Designing a minibinder for an archaeal NYN domain-containing protein

Target sequence: MDRVMIFCDGSYLFHSLEEYGVRLHYGKLKEELSLGKKTIRALFYGSSPESKRPQQEAFHNALRHLGWDVKVYPLKEVEGKRSKEKQVDIALATDLLLYGHKDLYDIAVLITGDKDYKPAVWAVKEMGKLIKIAGFRKSVAMDLILEVGDENFIPLDDMLDRIKLKVVSKPGSG

Starting binder sequence: NPEDERKERETFDEAMAIVRAQGLDPAGDSDAQKEEFIREARAAGIDPLNETQLAIFALLQLFKELRQQ

Computed backbone of the complex, before any changes:
Amino acid sequence: MDRVMIFCDGSYLFHSLEEYGVRLHYGKLKEELSLGKKTIRALFYGSSPESKRPQQEAFHNALRHLGWDVKVYPLKEVEGKRSKEKQVDIALATDLLLYGHKDLYDIAVLITGDKDYKPAVWAVKEMGKLIKIAGFRKSVAMDLILEVGDENFIPLDDMLDRIKLKVVSKPGSG
Amino acid sequence: NPEDERKERETFDEAMAIVRAQGLDPAGDSDAQKEEFIREARAAGIDPLNETQLAIFALLQLFKELRQQ
């Protein structure tokens, strides 16, 4: 049976979901992207601004309870903001390439829309492994879709009703 | 031109710093090694001013050597 690893770019997913005004159930997300196969690991790569750390710690702990390995990179000020986001991207790419080289998966599912991953996608294909991109049609780069091929693009749009958190009546704050 | 070369070398330095932050040791950074790396990346279709892709290219070269064993 094929072994799946899931690699989630947290920044991509957060920004894409803002446009839909929904939050996801990450257990259901993991279940859908397991493709009916054995999931070896599901990894979430995120950043945590200092001002929102308590809320984000609760979120990250919830992900861990749902079976995600969470790697968090703190955001520090200001003018270097882009390079800190690039740390998250490179951490994901490092694990993707290292685990592929070590033959720890047969199928990689990469949750991102950022075309900067194209060389890593190419390299995984050169290892003889299958790689798929999971993302929203409005935010995934066409170059990235072309790199994996249409049959290996998983539109999250089509599963949103199955993976979004249900609307819950918000209690009066307490 | 010298401005472009300076920007490309700065981008190289930033990309290698990110790779080192992952606990990896990218290949040497003499001026000649930087220029050759940038030339190879450009030949592979990578924009030398794209820090993320330069870092990924460095990872590919590191893992390429491991794969050859």

All structures and effects on binding described here are computer predictions, not measurements.

1. What happens when the starting binder's isoleucine 18 changes to asparagine and threonine 52 to tyrosine? The pair is predicted to impair binding severely. Ile18, in the first helix, originally lies against the target's Lys86, Gln87 and Ile90, and Thr52, in the third, against its Asp116. No reliable bound arrangement emerges, so lost nonpolar packing and crowding by the ring are only possibilities.

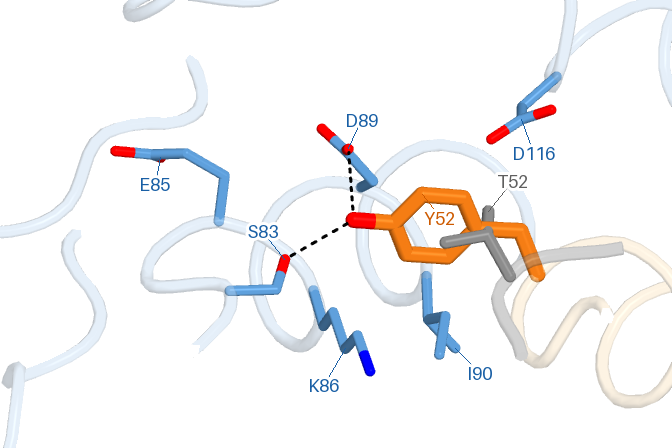
Threonine 52 to tyrosine near the target's Lys86, Asp89 and Asp116, with the old side chain gray, the new one orange and target residues blue. Here and below, any dashes link polar atoms that lie close in one sampled model; some don't hold up in repeat predictions, and the text doesn't count them.

2. How does the starting binder fare with glutamine 22 to histidine and glutamine 53 to leucine? Predicted binding improves, and this becomes the current lead. In the first helix, residue 22 trades the target's Ile90 for Thr94, keeps Ala91 and gains a hydrogen bond to Asp95. In the third, Leu53 inherits contacts with the target's Asp116 and Pro119, whose ring plausibly suits a nonpolar neighbor. Either edit could help, despite a lost salt bridge between binder Glu51 and target Lys86.

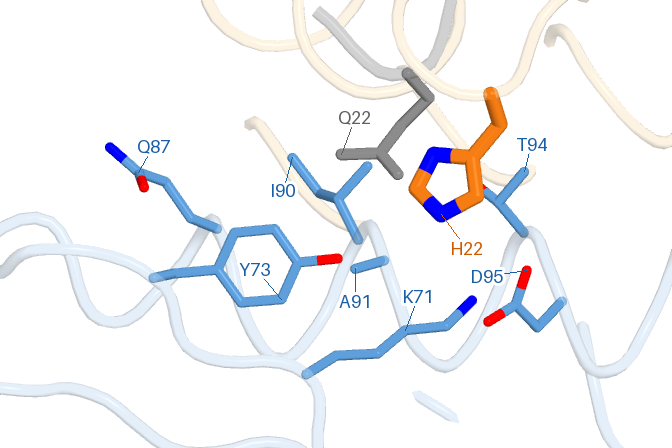
Glutamine 22 to histidine near the target's Ile90, Ala91, Thr94 and Asp95.

3. What follows from glutamate 14 to aspartate with leucine 53 to alanine? A large loss of binding is predicted. Residue 14 has no lasting target contact in either form, while Ala53 gives up leucine's contacts with the target's Asp116 and Pro119. The shorter reach at 53 is the likelier cause, though it is not isolated.

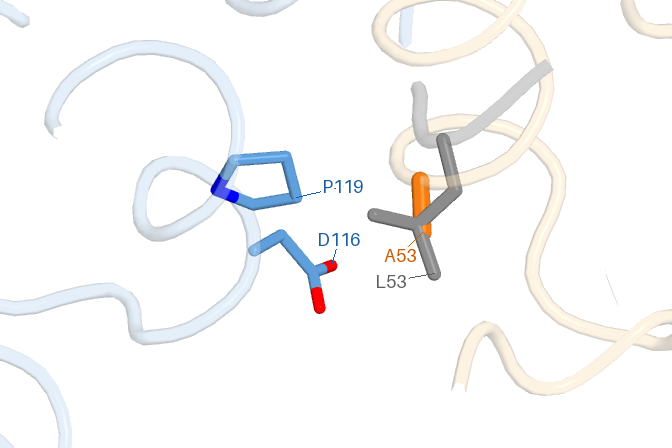
Leucine 53 to alanine beside the target's Asp116 and Pro119.

4. What about glutamate 51 to proline and alanine 55 to leucine, early in the third helix? These edits are predicted to impair binding greatly. In the current lead, Glu51 touches the target's Lys86 and Ala55 its Ile90. Proline removes a charge and constrains the backbone, while leucine needs more room, but the placement is too uncertain to blame either.

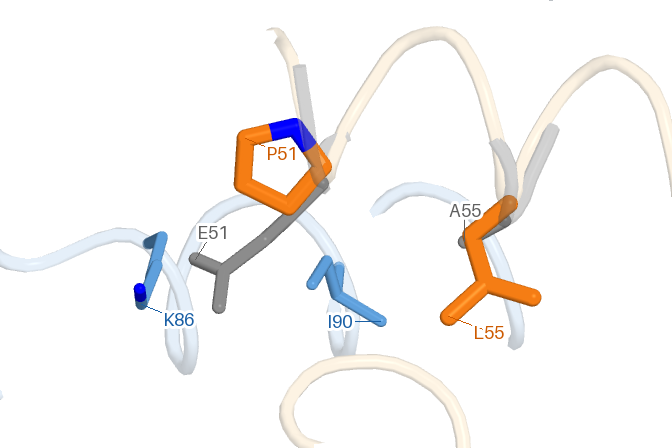
Glutamate 51 to proline and alanine 55 to leucine near the target's Lys86 and Ile90.

5. Suppose alanine 55 to leucine comes with leucine 60 to alanine instead? Predicted binding is again much weaker than the current lead's. The edits add bulk facing the target's Ile90 and remove it facing Ala123, and the model finds no dependable way to seat the binder.

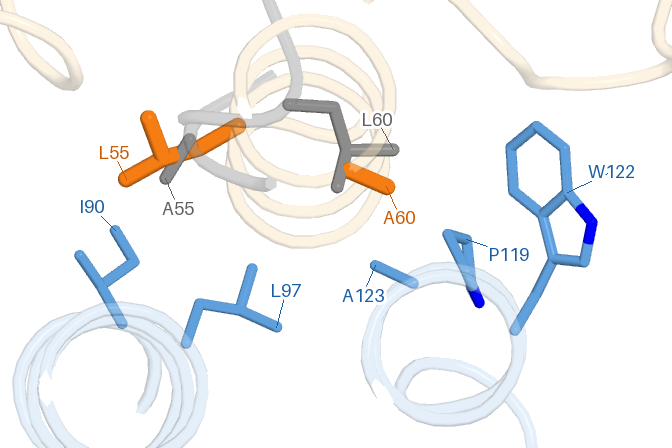
Alanine 55 to leucine and leucine 60 to alanine near the target's Ile90 and Ala123.

6. And if alanine 55 to leucine accompanies leucine 49 to aspartate, in a loop? This too is predicted to impair binding sharply. The binder's Leu49 has no persistent target contact to lose, yet the complex becomes uncertain. Leu55 is common to these recent designs, suggesting that it fits poorly against the target's Ile90 in this setting.

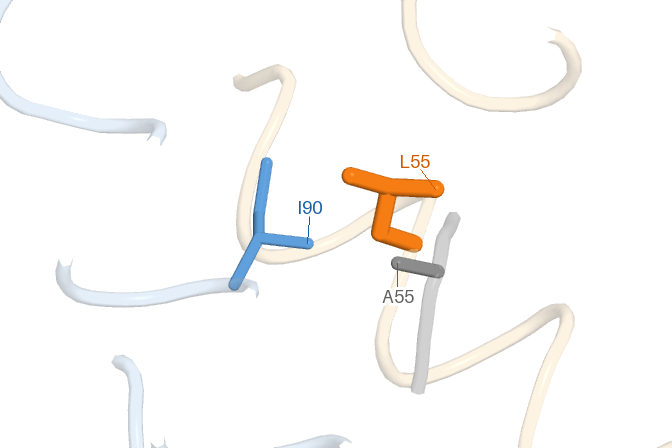
Alanine 55 to leucine beside the target's Ile90.

7. What is the effect of isoleucine 56 to threonine and leucine 59 to serine, midway along the third helix? Binding is predicted to suffer badly. In the current lead, Ile56 rests against the target's Ala93, Pro119 and Ala120, and Leu59 against Thr94 and Leu97. No trustworthy arrangement remains, perhaps because smaller, polar side chains cover this largely nonpolar surface poorly.

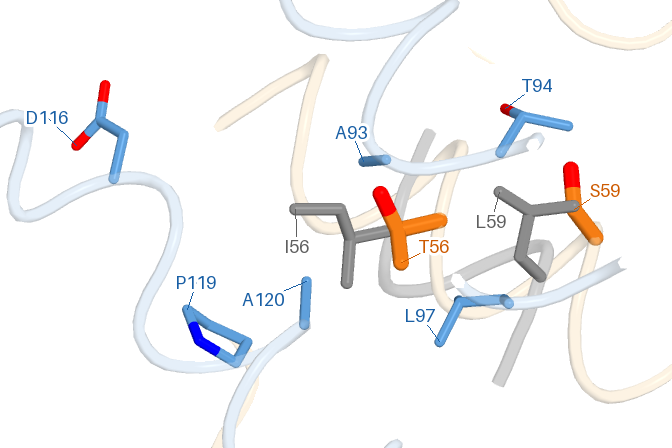
Isoleucine 56 to threonine and leucine 59 to serine near the target's Ala93, Thr94, Leu97 and Pro119.

8. How do isoleucine 56 to methionine and leucine 60 to methionine compare with the current lead? They are predicted to impair binding heavily. Met56 gains the target's Asp89 and Tyr117 but loses Ala120, and Met60 spreads from Ala123 to Pro119 and Trp122. Elsewhere, binder His22 loses its hydrogen bond to target Asp95. The long, flexible side chains may disturb the overall fit even as they reach new neighbors.

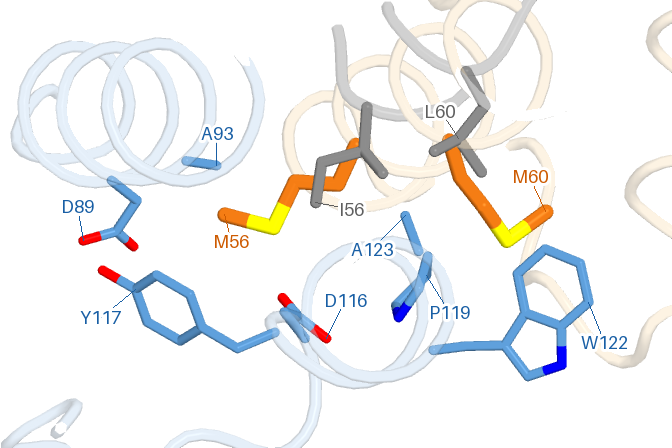
Isoleucine 56 to methionine and leucine 60 to methionine near the target's Ala93, Tyr117, Pro119 and Trp122.

9. What comes of threonine 52 to histidine and leucine 66 to threonine? The design is predicted to impair binding. His52 keeps threonine's contact with the target's Asp89 and adds Asp116 and Tyr117. Near the far end of the helix, Thr66 only grazes the target's His101, where leucine packs. That loss may matter, or the ring at 52 may fit awkwardly.

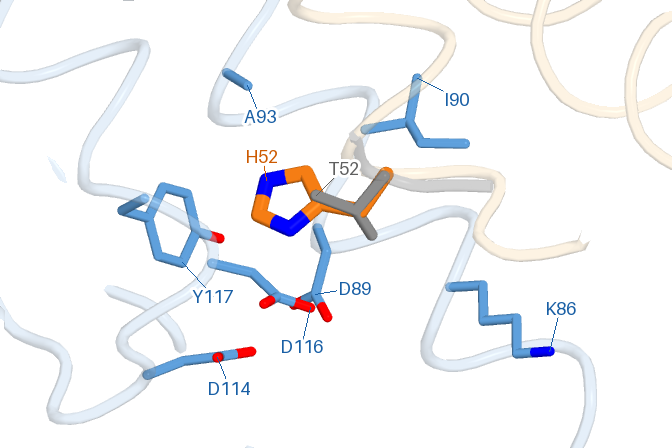
Threonine 52 to histidine among the target's Asp89, Asp116 and Tyr117.

10. What happens with glutamate 8 to methionine and leucine 60 to alanine? They are predicted to improve binding greatly, and both carry forward in the current lead. Residue 8 has no stable target contact before or after. Residue 60 moves from the target's Ala123 to Pro119 as the binder shifts: Ile18 leaves Gln87, Ile90 and Ala91 for Thr94, His22 reaches Leu98, and Glu51 regains its salt bridge to Lys86. A smaller residue at 60 may permit this seating, but it does not rescue design 5, and Met8 could contribute indirectly.

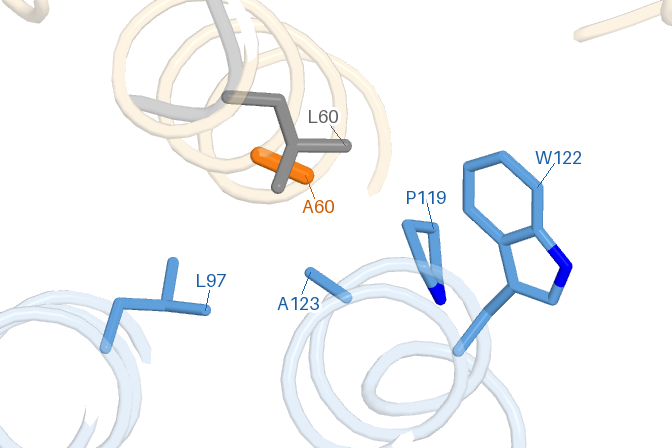
Leucine 60 to alanine near the target's Pro119 and Ala123.

11. How does the current lead respond to alanine 55 to arginine and phenylalanine 57 to valine? Its predicted binding weakens. Residue 55 still touches the target's Ile90 and residue 57 its Pro119, but binder Ala60 loses contact with that proline. Valine may cover the ring less well, and arginine may be unwelcome near the target's positive Lys86.

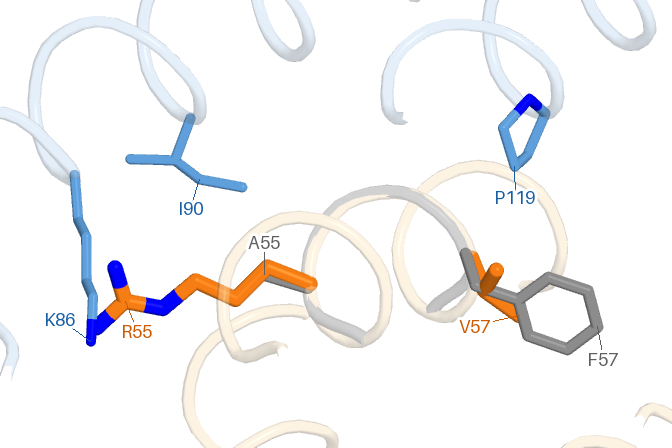
Alanine 55 to arginine and phenylalanine 57 to valine near the target's Lys86, Ile90 and Pro119.

12. What about phenylalanine 63 to tryptophan and arginine 67 to asparagine, late in the third helix? Together they are predicted to impair binding. Trp63 keeps the target's Leu97, Leu98 and His101 and adds Met127, while residue 67 exchanges packing on Met127 for a hydrogen bond to His101. The larger ring may be a poorer fit, or the bond may not repay the loss of arginine's long chain.

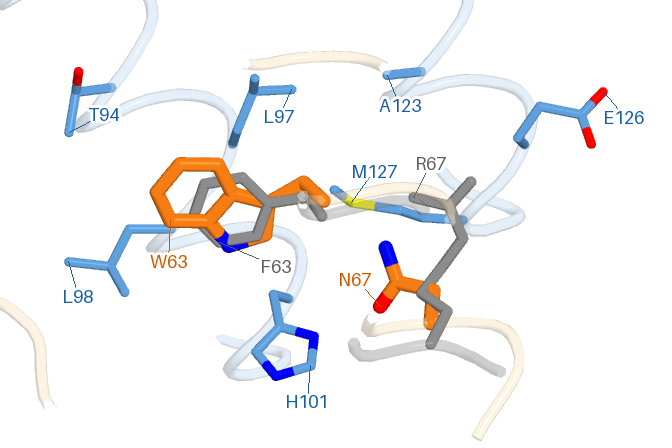
Phenylalanine 63 to tryptophan and arginine 67 to asparagine near the target's Leu97, Leu98, His101 and Met127.

13. What do leucine 49 to aspartate and alanine 55 to leucine do in the current lead? Predicted binding is essentially unchanged, and the edits are not kept. Residue 49 still has no regular target partner, and Leu55 touches the target's Ile90, as alanine does. Binder Ile56 also reaches Ile90, while Glu51 loses packing against target Lys86. These same edits are very costly in design 6, so the shifted binder may have more room at 55.

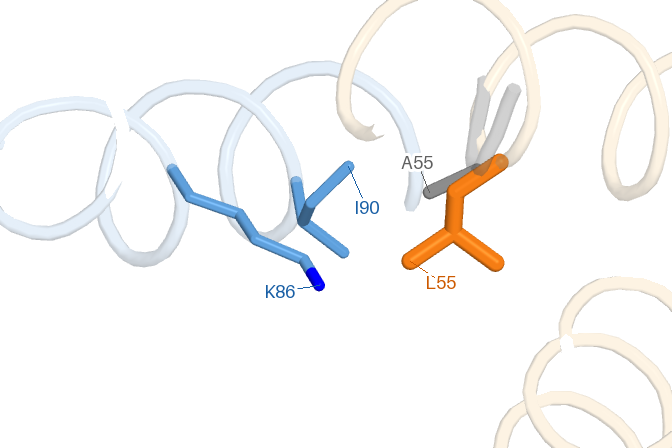
Alanine 55 to leucine near the target's Lys86 and Ile90.

14. And arginine 6 to glutamate with alanine 55 to leucine? The pair is predicted to leave binding about the same, so the current lead stands. Neither residue at 6 engages the target consistently, and Leu55 and Ile56 again meet its Ile90. Leucine appears tolerated here, without evident benefit.

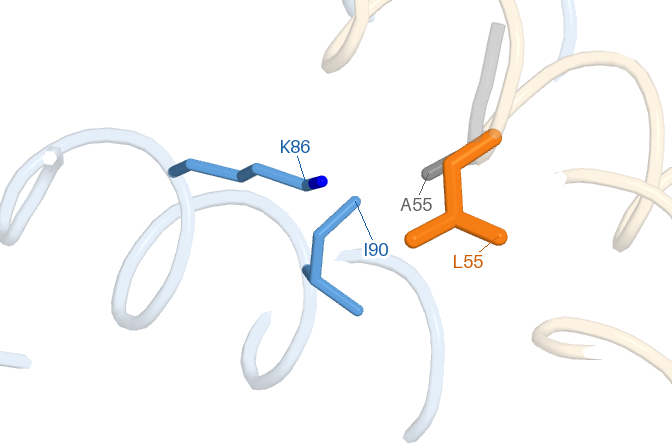
Alanine 55 to leucine, with the target's Lys86 and Ile90 alongside.

15. What results from alanine 55 to glutamate and phenylalanine 63 to tryptophan? The combination is predicted to impair binding. Glu55 keeps the target's Ile90 and forms salt bridges with Arg82 and Lys86, while Trp63 meets the same Leu97, Leu98 and His101 as phenylalanine. The contacts do not explain the decline, though Trp63, shared with design 12, is a suspect.

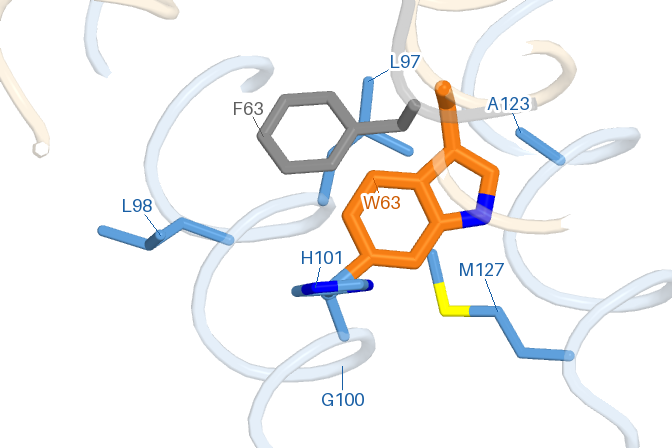
Phenylalanine 63 to tryptophan near the target's Leu97, Leu98 and His101.

16. How do histidine 22 to tyrosine and phenylalanine 63 to leucine fare? A steep drop in binding is predicted. Tyr22 retains the target's Leu98 and adds a hydrogen bond to Asp95. Leu63 keeps the target's Leu97 and Leu98 but loses His101, and binder Glu51 loses its salt bridge to target Lys86. Phenylalanine may span this patch better, although the edit at 22 could share the blame.

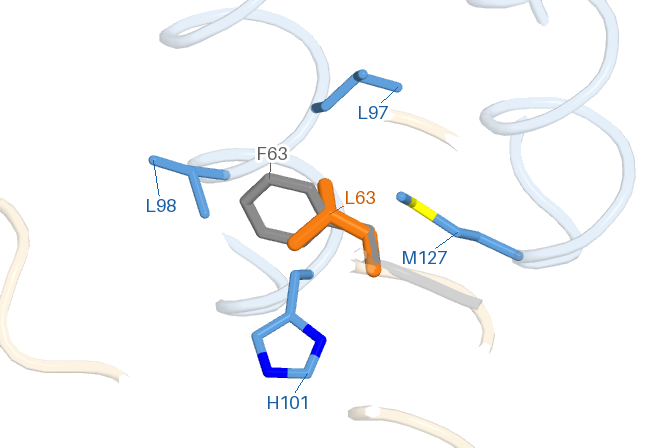
Phenylalanine 63 to leucine near the target's Leu97, Leu98 and His101.

17. What follows from leucine 53 to valine and arginine 67 to tryptophan? They are predicted to impair binding. Residue 53 still meets the target's Asp116 and Pro119, and residue 67 its Met127, so the contacts leave the result unexplained. Valine's shorter reach and lower preference for helices could play a part.

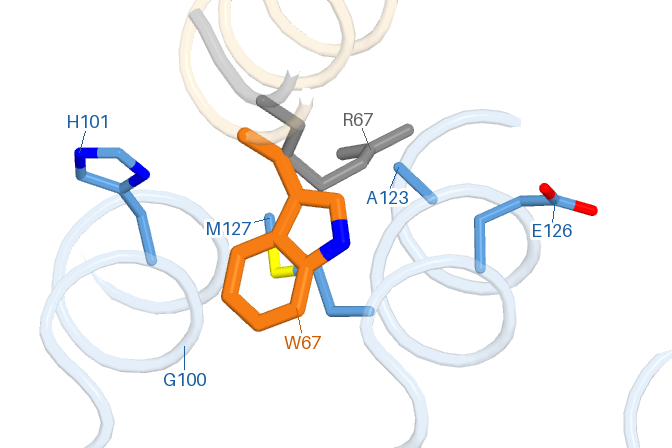
Arginine 67 to tryptophan near the target's His101, Glu126 and Met127.

18. What is the effect of histidine 22 to threonine and isoleucine 56 to histidine? Binding is predicted to weaken. Thr22 stays against the target's Leu98. His56 keeps the target's Ala93, Tyr117 and Pro119 and hydrogen bonds to the backbone of Asp89 and Asp116, but loses Ala120. Those bonds may not offset burying a polar ring where isoleucine fits.

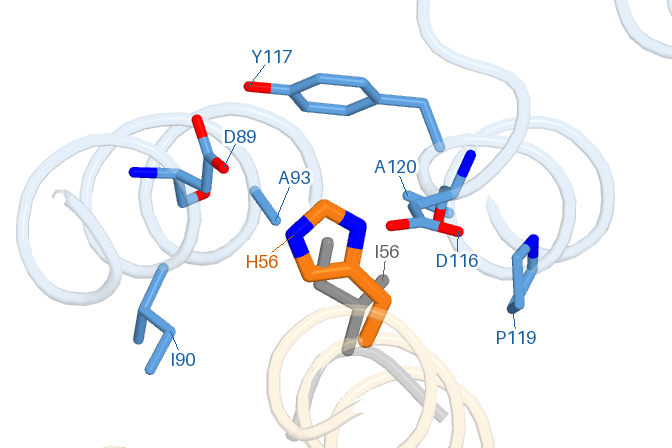
Isoleucine 56 to histidine among the target's Asp89, Ala93, Asp116, Pro119 and Ala120.

Design 10 is the best overall, with a confidently modelled interface and far better predicted binding than the start. It carries glutamate 8 to methionine, glutamine 22 to histidine, glutamine 53 to leucine and leucine 60 to alanine.

Final binder sequence: NPEDERKMRETFDEAMAIVRAHGLDPAGDSDAQKEEFIREARAAGIDPLNETLLAIFALAQLFKELRQQ

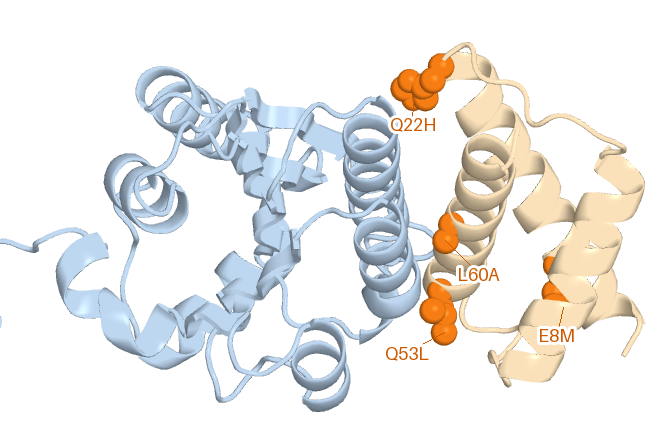
The final complex, with the target pale blue, the binder pale orange and side chains that differ from the start as orange spheres.

The predictions favor a binder whose third helix lays well-fitted nonpolar side chains across the target's helices. Ile56 meets the target's Ala93, Tyr117, Pro119 and Ala120, while Leu53, Phe57 and a small Ala60 gather around that same proline. Phe63 spans the target's Leu97, Leu98 and His101, and Arg67 lies against its Met127. From the first helix, Ile18 and His22 cover the target's Thr94 and Leu98.

At the polar end, the favored arrangement has Asn50 hydrogen bonding to the target's Asp116, Glu51 pairing with its Lys86 and a compact Thr52 beside its Asp89. Alanine suffices at binder position 55, against target Ile90.

Because the edits come in pairs, individual preferences are inferences. The predictions discourage shortening 53, putting polar residues or methionine at 56, placing rings at 52, replacing Phe63 with leucine or tryptophan, and adding charge at 55. They favor overall fit above extra hydrogen bonds or salt bridges.